The starting design is a 64-residue minibinder that lays its third strand alongside a strand of its target, an NYN domain-containing protein from a Gammaproteobacteria bacterium. Nothing here is measured in a lab: the structures are predicted, and each effect is judged by computation.

Target: MPGLLSWRSTVVREYRPAGAEVALLIDFPWLVRGVESGVDCEGLFRFAGERGKVVAANAYADWDADDLSGHRAALRGLGVEAVQVPGRSDPKREVCMRMAIDAVDLMWTAPQVGVYVVVAADGRLFPALNALRRGGRKVVGMWPAGRWS

Starting binder: GSYKLREADGKYILSIYPDDPDEPFDHEVVIFIKDSPADRALLARIIEAVRNGATLSEIREILQ

Here is the predicted structure of the unmutated complex.
Amino acid sequence: MPGLLSWRSTVVREYRPAGAEVALLIDFPWLVRGVESGVDCEGLFRFAGERGKVVAANAYADWDADDLSGHRAALRGLGVEAVQVPGRSDPKREVCMRMAIDAVDLMWTAPQVGVYVVVAADGRLFPALNALRRGGRKVVGMWPAGRWS
Amino acid sequence: GSYKLREADGKYILSIYPDDPDEPFDHEVVIFIKDSPADRALLARIIEAVRNGATLSEIREILQ
């Protein structure tokens, strides 16, 4: 491992256009409920910041859920908004719908945002991500390895 | 497409650049947590594949 890591360090630079601002959008129930070792929200925020200045950071959930509500204080400390999504019969769809609307809305309300870091894997979100790319924004997917299925 | 594997702050990070205009992501970042047994096993498979010159398709198969 050490020898491999030393030669690769020269190419670790992520895409970061000059002056680009970043939006971080998190499907929070998907993230929390799929991570065996717990959620490193500070790490996710730090890795998003490697792409540019994070000027919008949203985590989407029904925050009345017992397993999710305890994370609100840590998110607030990072400047991540806890966006309330209604607890309905298909909560994954509700999260995806709100994330998609917010992402497209940010193209209008925050046009200086050139990079969208998305912590989600639900394919119902992909049309909105493609709309961002057609609008000239870069879309970066980010997640813990154990969350892939 | 291409990929890069690096270590930062005690975590391994796999960056994937698909180069496919039909993909929803310009860039994918996968974070491996060293202390997780599942992550350590997956990471070992990824490292071995990288050492053997794996293609992006082979890396994606391992991630699935």

Binder residues 26 to 31 make backbone hydrogen bonds along target Val139 to Ala145. In the preceding loop, binder Pro24 and Phe25 cover a hydrophobic patch around target Leu129, while binder Asp26 forms a salt bridge with target Arg133. Elsewhere, binder Lys11, Ile13 and Ile31 gather around target Phe47, with salt bridges nearby.

The first variant, p.Phe25Asn, replaces a loop ring that rests on target Leu129, Val139 to Gly141, and Trp143. It scores far below the start and cannot be placed reliably on the target. A small polar amide is probably a poor substitute on so hydrophobic a surface.

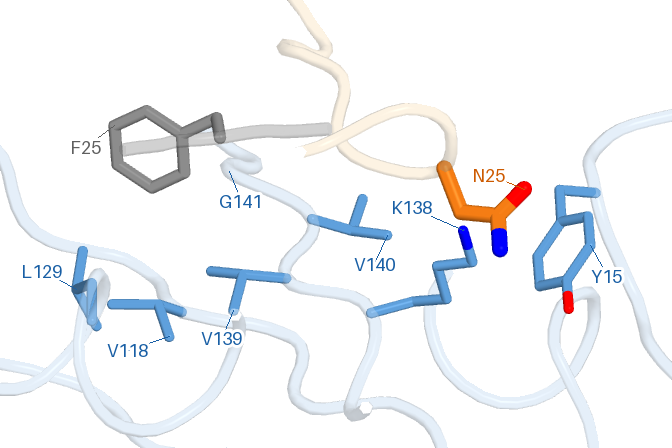
The p.Phe25Asn swap is overlaid on the earlier pose, old side chain gray and new orange, with target residues including Leu129 and Val139 in blue. Throughout, dashed lines are the polar contacts of just the one model drawn; a bond that most other predictions lack is treated as absent in the text.

Next, p.Asp22Arg alters a loop residue with no stable target partner, and p.Phe32Tyr adds a hydroxyl to a third-strand ring touching target Ala145. The pair is expected to hurt and is dropped. No dependable pose emerges, so the contacts cannot tell us which swap is responsible.

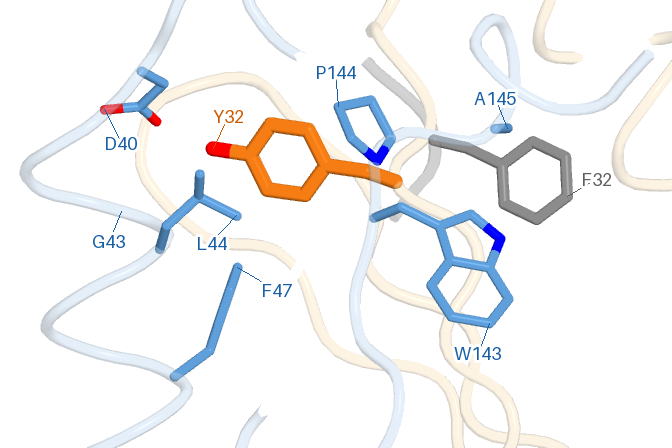
Overlaid on the earlier pose, p.Phe32Tyr appears with target Phe47, Pro144 and Ala145.

With p.Phe25Gln and p.Val30Ile, the ring on the Leu129 patch changes alongside a strand valine that meets target Ala145 and Trp148. This variant falls far below the start, again without a trustworthy pose. Losing the ring is the likelier cause, given the asparagine result, though the isoleucine may contribute.

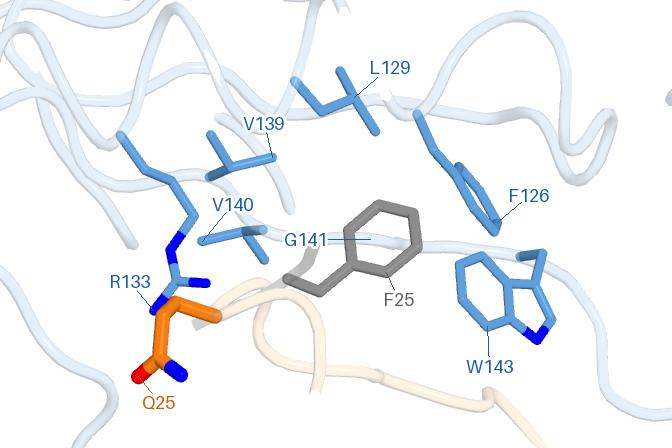
The p.Phe25Gln swap is superimposed on the earlier pose among target Phe126, Leu129 and Trp143.

The swap p.His27Glu falls in the paired strand, where histidine lies against target Val140 and makes backbone bonds to Val139 and Gly141. It scores far above the start and becomes the best design so far. Glutamate keeps those contacts and adds a salt bridge to target Arg51, which probably secures the strand pairing.

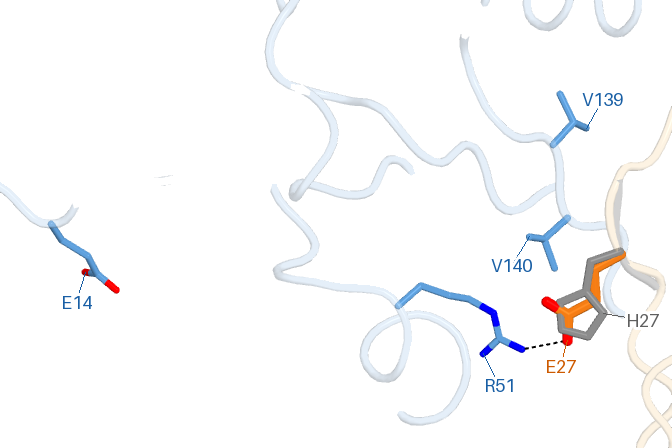
Target Arg51, Val139 and Val140 are drawn around p.His27Glu.

On that background, p.Phe25Leu trims the loop ring, which now also reaches target Phe126, and p.Glu27Lys reverses the charge facing target Arg51. Together they are expected to hurt badly. Leucine retains only target Gly141 and Trp143, while lysine sets a positive charge beside the arginine. Lost packing and repulsion are both plausible causes, and neither swap is kept.

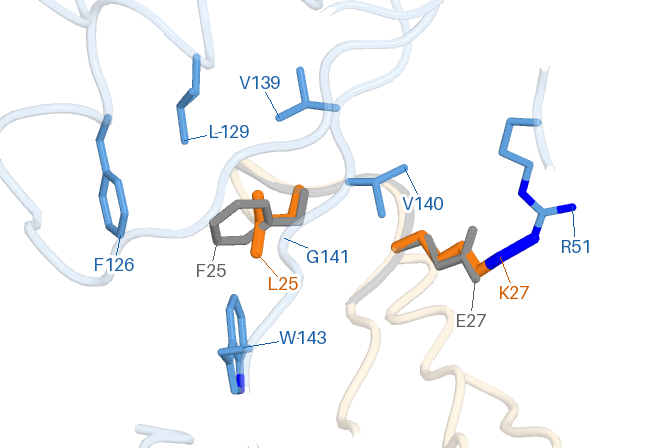
The swaps p.Phe25Leu and p.Glu27Lys are shown with target Arg51, Leu129, Gly141 and Trp143.

Another variant combines p.Glu28Trp, at a strand position touching target Trp143 and Trp148, with p.Arg60His, at a second-helix position that grazes Trp148. It scores about level with the best design so far and is not adopted. The new tryptophan contacts only target Trp143, and the histidine finds no lasting partner. Either both swaps matter little or their effects cancel.

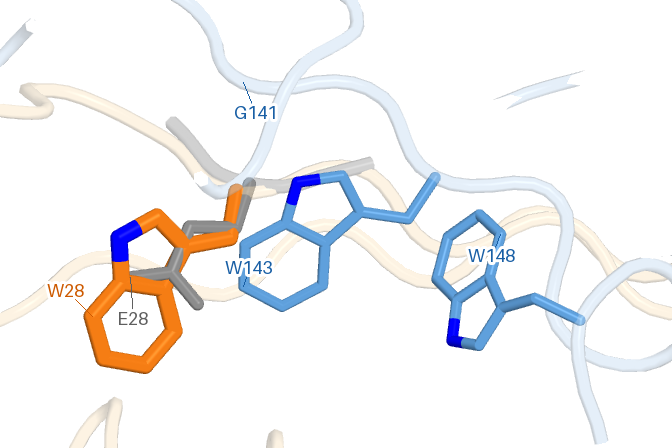
Here p.Glu28Trp is seen with target Gly141, Trp143 and Trp148.

In the first strand, p.Arg6Leu replaces an arginine that pairs with target Glu50 but lies near Arg51; in the third, p.Val29Glu replaces a valine resting on target Met142. The result is far below the best design so far. The binder shifts, with its Leu6 meeting target Arg13 and its Glu29 pairing with target Arg13 and Arg51. Bridges to target Glu50 and Arg46 disappear, suggesting that the new charge pairs do not repay the disturbance.

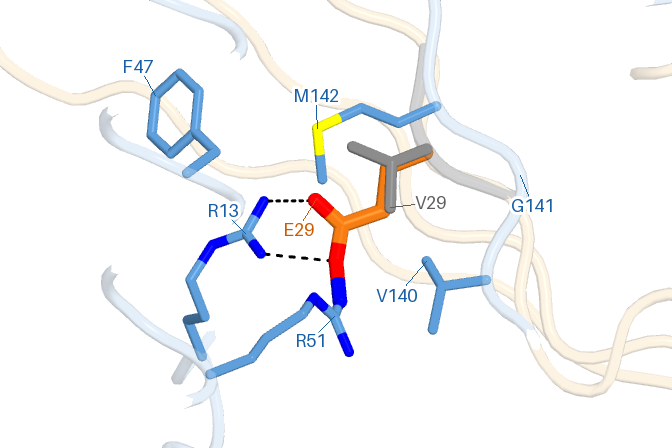
With the old binder laid onto the new pose, p.Val29Glu appears beside target Arg13, Arg51 and Met142.

The swaps p.Pro24Tyr and p.Glu28Phe put aromatic rings in place of the loop proline on target Phe126 and Leu129 and the strand glutamate on target Trp143 and Trp148. They are expected to help, and both carry forward. Tyrosine additionally reaches target Asn130, and phenylalanine lies on target Gly141 and Trp143. Binder Arg60, Leu63 and Gln64 now close around that tryptophan, while binder Phe25 lets go of it and of target Val140. Recruiting the binder's C-terminal end may explain the gain.

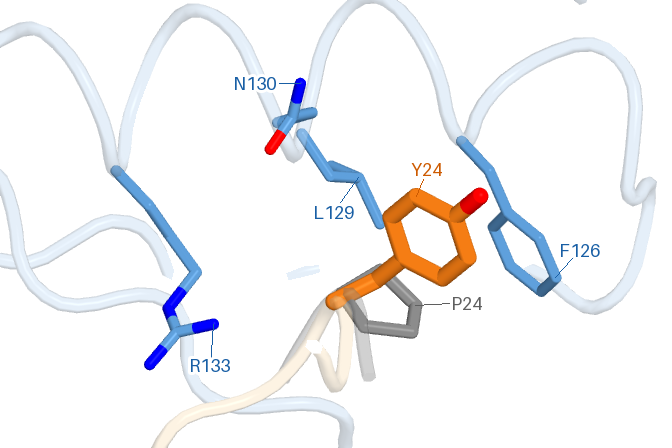
Target Phe126, Leu129 and Asn130 frame p.Pro24Tyr.

Then p.Asp9Tyr replaces a loop aspartate paired with target Arg46, while p.Tyr24Pro restores proline where tyrosine touches target Phe126, Leu129 and Asn130. This variant scores above its parent and becomes the best design so far. Binder Tyr9 lies against target Arg46 and Phe47, the proline gives up Asn130, and binder Arg6 no longer crowds target Arg51. Extra packing around Phe47 plausibly outweighs the lost salt bridge, though neither swap is tested alone.

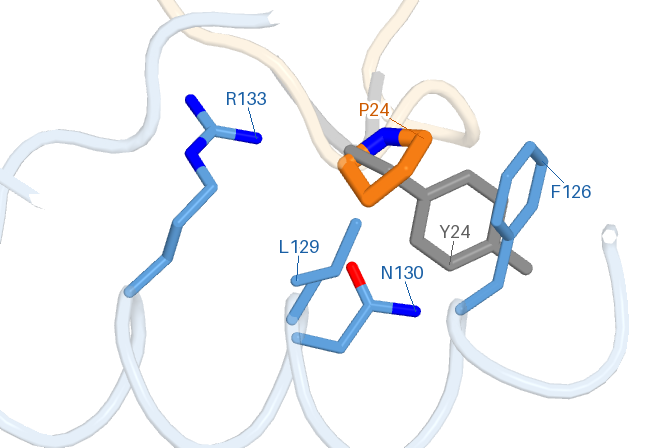
The p.Tyr24Pro swap is drawn with target Phe126, Leu129, Asn130 and Arg133.

The swap p.Ile13Leu changes the branching of a second-strand residue on target Phe47, and p.Asp39Glu lengthens a first-helix residue that skims target Ala145 and Gly146. The pair is expected to hurt greatly. Leucine still meets Phe47 and glutamate settles on Ala145, but binder Arg60 and Leu63 leave target Trp143. Even conservative swaps may disturb distant packing, although the local contacts do not explain how.

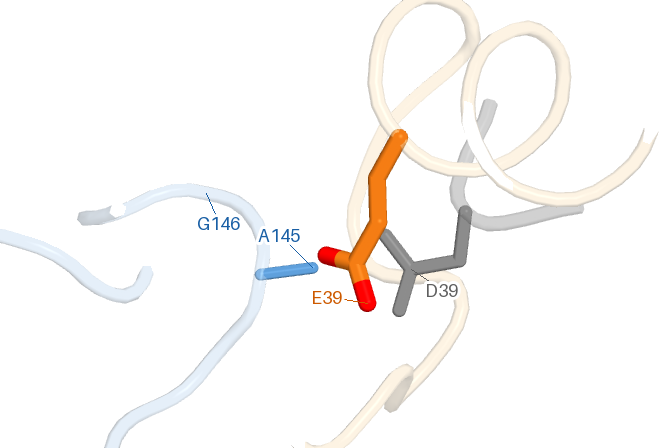
Target Ala145 and Gly146 accompany p.Asp39Glu.

On its own, p.Asp39Trp puts a large ring at that same helix position on the fringe of target Ala145 and Gly146. It scores below the best design so far. Tryptophan contacts Gly146, and binder Phe25 and Arg60 pick up target Val140 and Phe126, respectively. These added contacts leave the decline unexplained, and the aspartate stays.

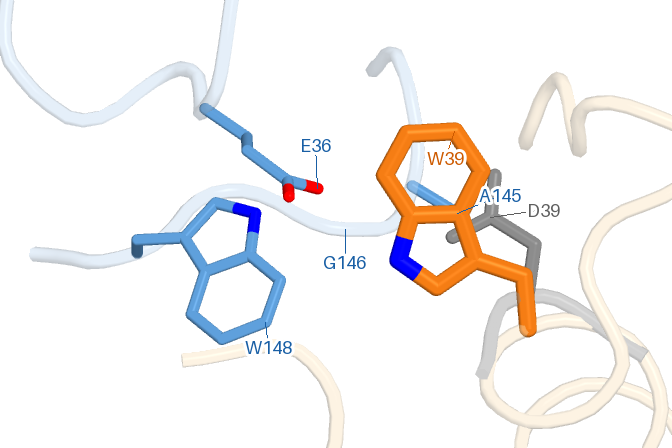
The p.Asp39Trp swap is shown near target Ala145, Gly146 and Trp148.

Next come p.Tyr9Arg, replacing the ring on target Arg46 and Phe47, and p.Leu63Asn, replacing a second-helix leucine on target Trp143. They land far below the best design so far. Arginine loses Phe47 and brings like charge to Arg46; asparagine moves to target Trp148, and binder Gln64 also leaves Trp143. Both patches lose hydrophobic cover, so either swap could be responsible.

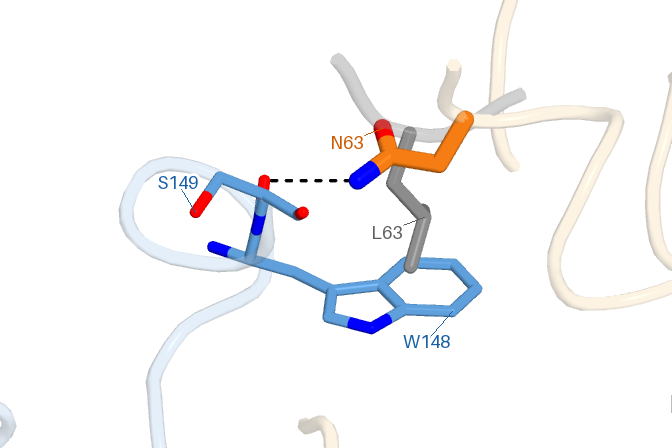
Target Trp148 and Ser149 appear with p.Leu63Asn, the old binder overlaid on the new pose.

The variant with p.Ala8Leu and p.Leu63Tyr enlarges both a first-strand alanine that just brushes target Phe47 and the leucine on target Trp143. It is expected to hurt severely. Binder Leu8 meets target Glu50, while binder Tyr63 hydrogen-bonds to the backbone of target Ala145 and lies against Trp148. Binder positions 60, 63 and 64 all abandon target Trp143, which may cost more than the new contacts supply.

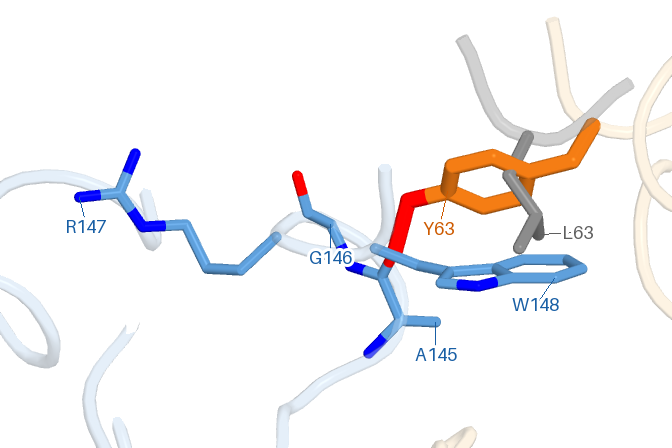
With the old binder fitted to the new pose, p.Leu63Tyr is shown beside target Ala145 to Trp148.

Now p.Phe32Tyr returns at the ring on target Ala145, joined by p.Gln64His at the terminal residue on target Trp143. The combination scores far below the best design so far. Tyrosine keeps Ala145, but histidine has no persistent contact, and binder Arg60 and Leu63 slip off Trp143. That loss is a plausible cause, yet both variants containing Tyr32 fare poorly, so the hydroxyl is also suspect.

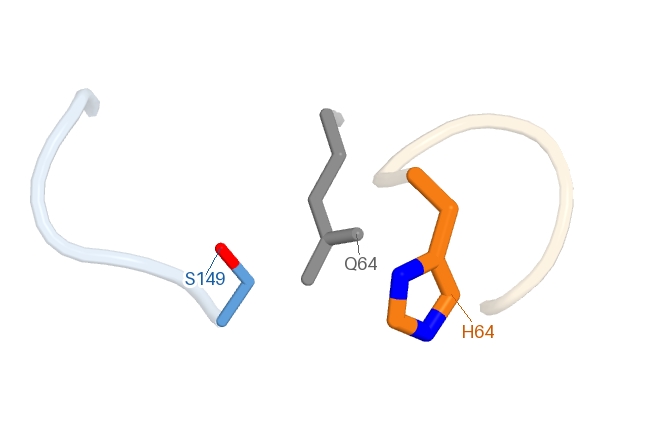
The p.Gln64His swap appears with target Ser149, the old binder superimposed on the new pose.

The single swap p.Phe28Glu restores the original glutamate where the ring lies on target Gly141 and Trp143. It is expected to hurt. Glutamate keeps Trp143 but loses Gly141, while the binder's C-terminal contacts persist. This isolates a benefit from Phe28 in this background, probably because its flat, nonpolar face fits over the glycine, which has no side chain in the way.

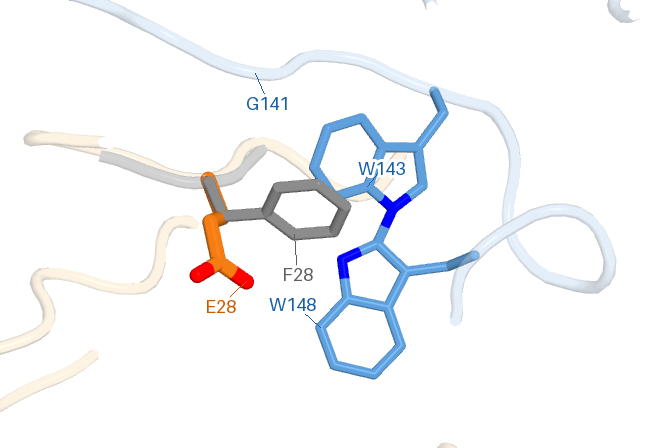
Target Gly141, Trp143 and Trp148 surround p.Phe28Glu.

Together, p.Phe25Ala and p.Phe28Leu replace the loop ring on target Phe126, Leu129, Val139 and Gly141 and the strand ring on target Gly141 and Trp143. This variant comes out far below the best design so far. Alanine reaches only Val139 and leucine only Trp143, which the binder's C-terminal end releases. Smaller side chains apparently cannot fill this space, even when hydrophobic.

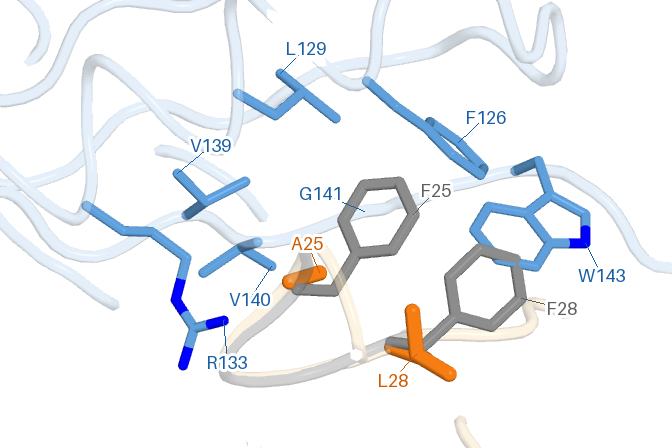
The swaps p.Phe25Ala and p.Phe28Leu are drawn with target Phe126, Leu129, Val139 and Trp143.

In p.Ile31Ala with p.Gln64Trp, the strand residue on target Phe47 and Met142 shrinks while the terminal residue on target Trp143 grows. These swaps are expected to hurt greatly. Alanine preserves the backbone bonds but loses the packing, and tryptophan goes to target Trp148. Binder Tyr9 turns to target Glu50 and, like binder Lys11, leaves Phe47. The isoleucine may support that whole cluster, though its effect is not isolated.

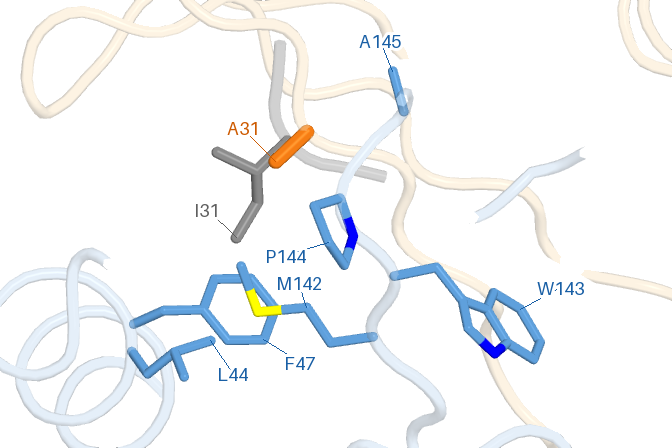
With the old binder placed on the new pose, p.Ile31Ala is shown among target Leu44, Phe47 and Met142.

The best design overall carries p.Asp9Tyr, p.His27Glu and p.Glu28Phe. It scores far above the start, and its interface is predicted with confidence.

Final binder: GSYKLREAYGKYILSIYPDDPDEPFDEFVVIFIKDSPADRALLARIIEAVRNGATLSEIREILQ

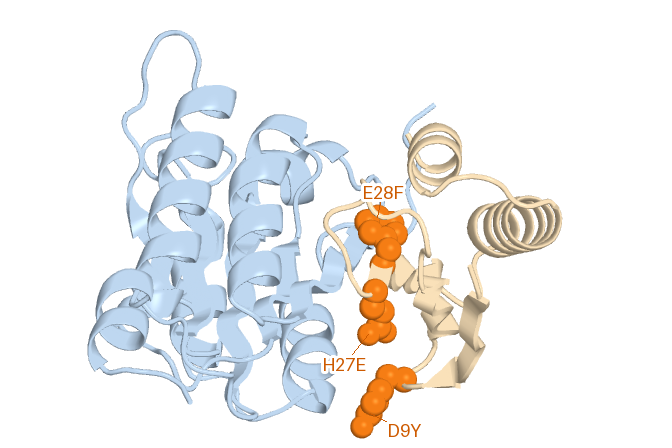
The whole final complex shows the target in pale blue and the binder in pale orange, with side chains changed from the start as orange spheres.

Against this target, the predictions favor a binder strand paired with target Val139 to Ala145 and supported by well-fitted side chains. The clearest evidence is for glutamate at binder position 27, facing target Arg51, and phenylalanines at 25 and 28, covering the target's Leu129 patch and Gly141 and Trp143. With less direct support, they favor binder Tyr9, Ile13 and Ile31 around target Phe47, a nonpolar Val29 on target Met142, and binder Arg60, Leu63 and Gln64 against target Trp143. Binder Arg6, Lys11 and Asp26 supply complementary charges for target Glu50, Asp40 and Arg133.

The predictions argue against small or polar residues at binder position 25 and tryptophan at 39. From paired swaps, they also discourage positive charge at 9 or 27, beside the target's arginines, and changes that draw the binder's end away from target Trp143 toward Trp148. An added contact is no guarantee of better predicted binding, especially when existing packing is lost along the way.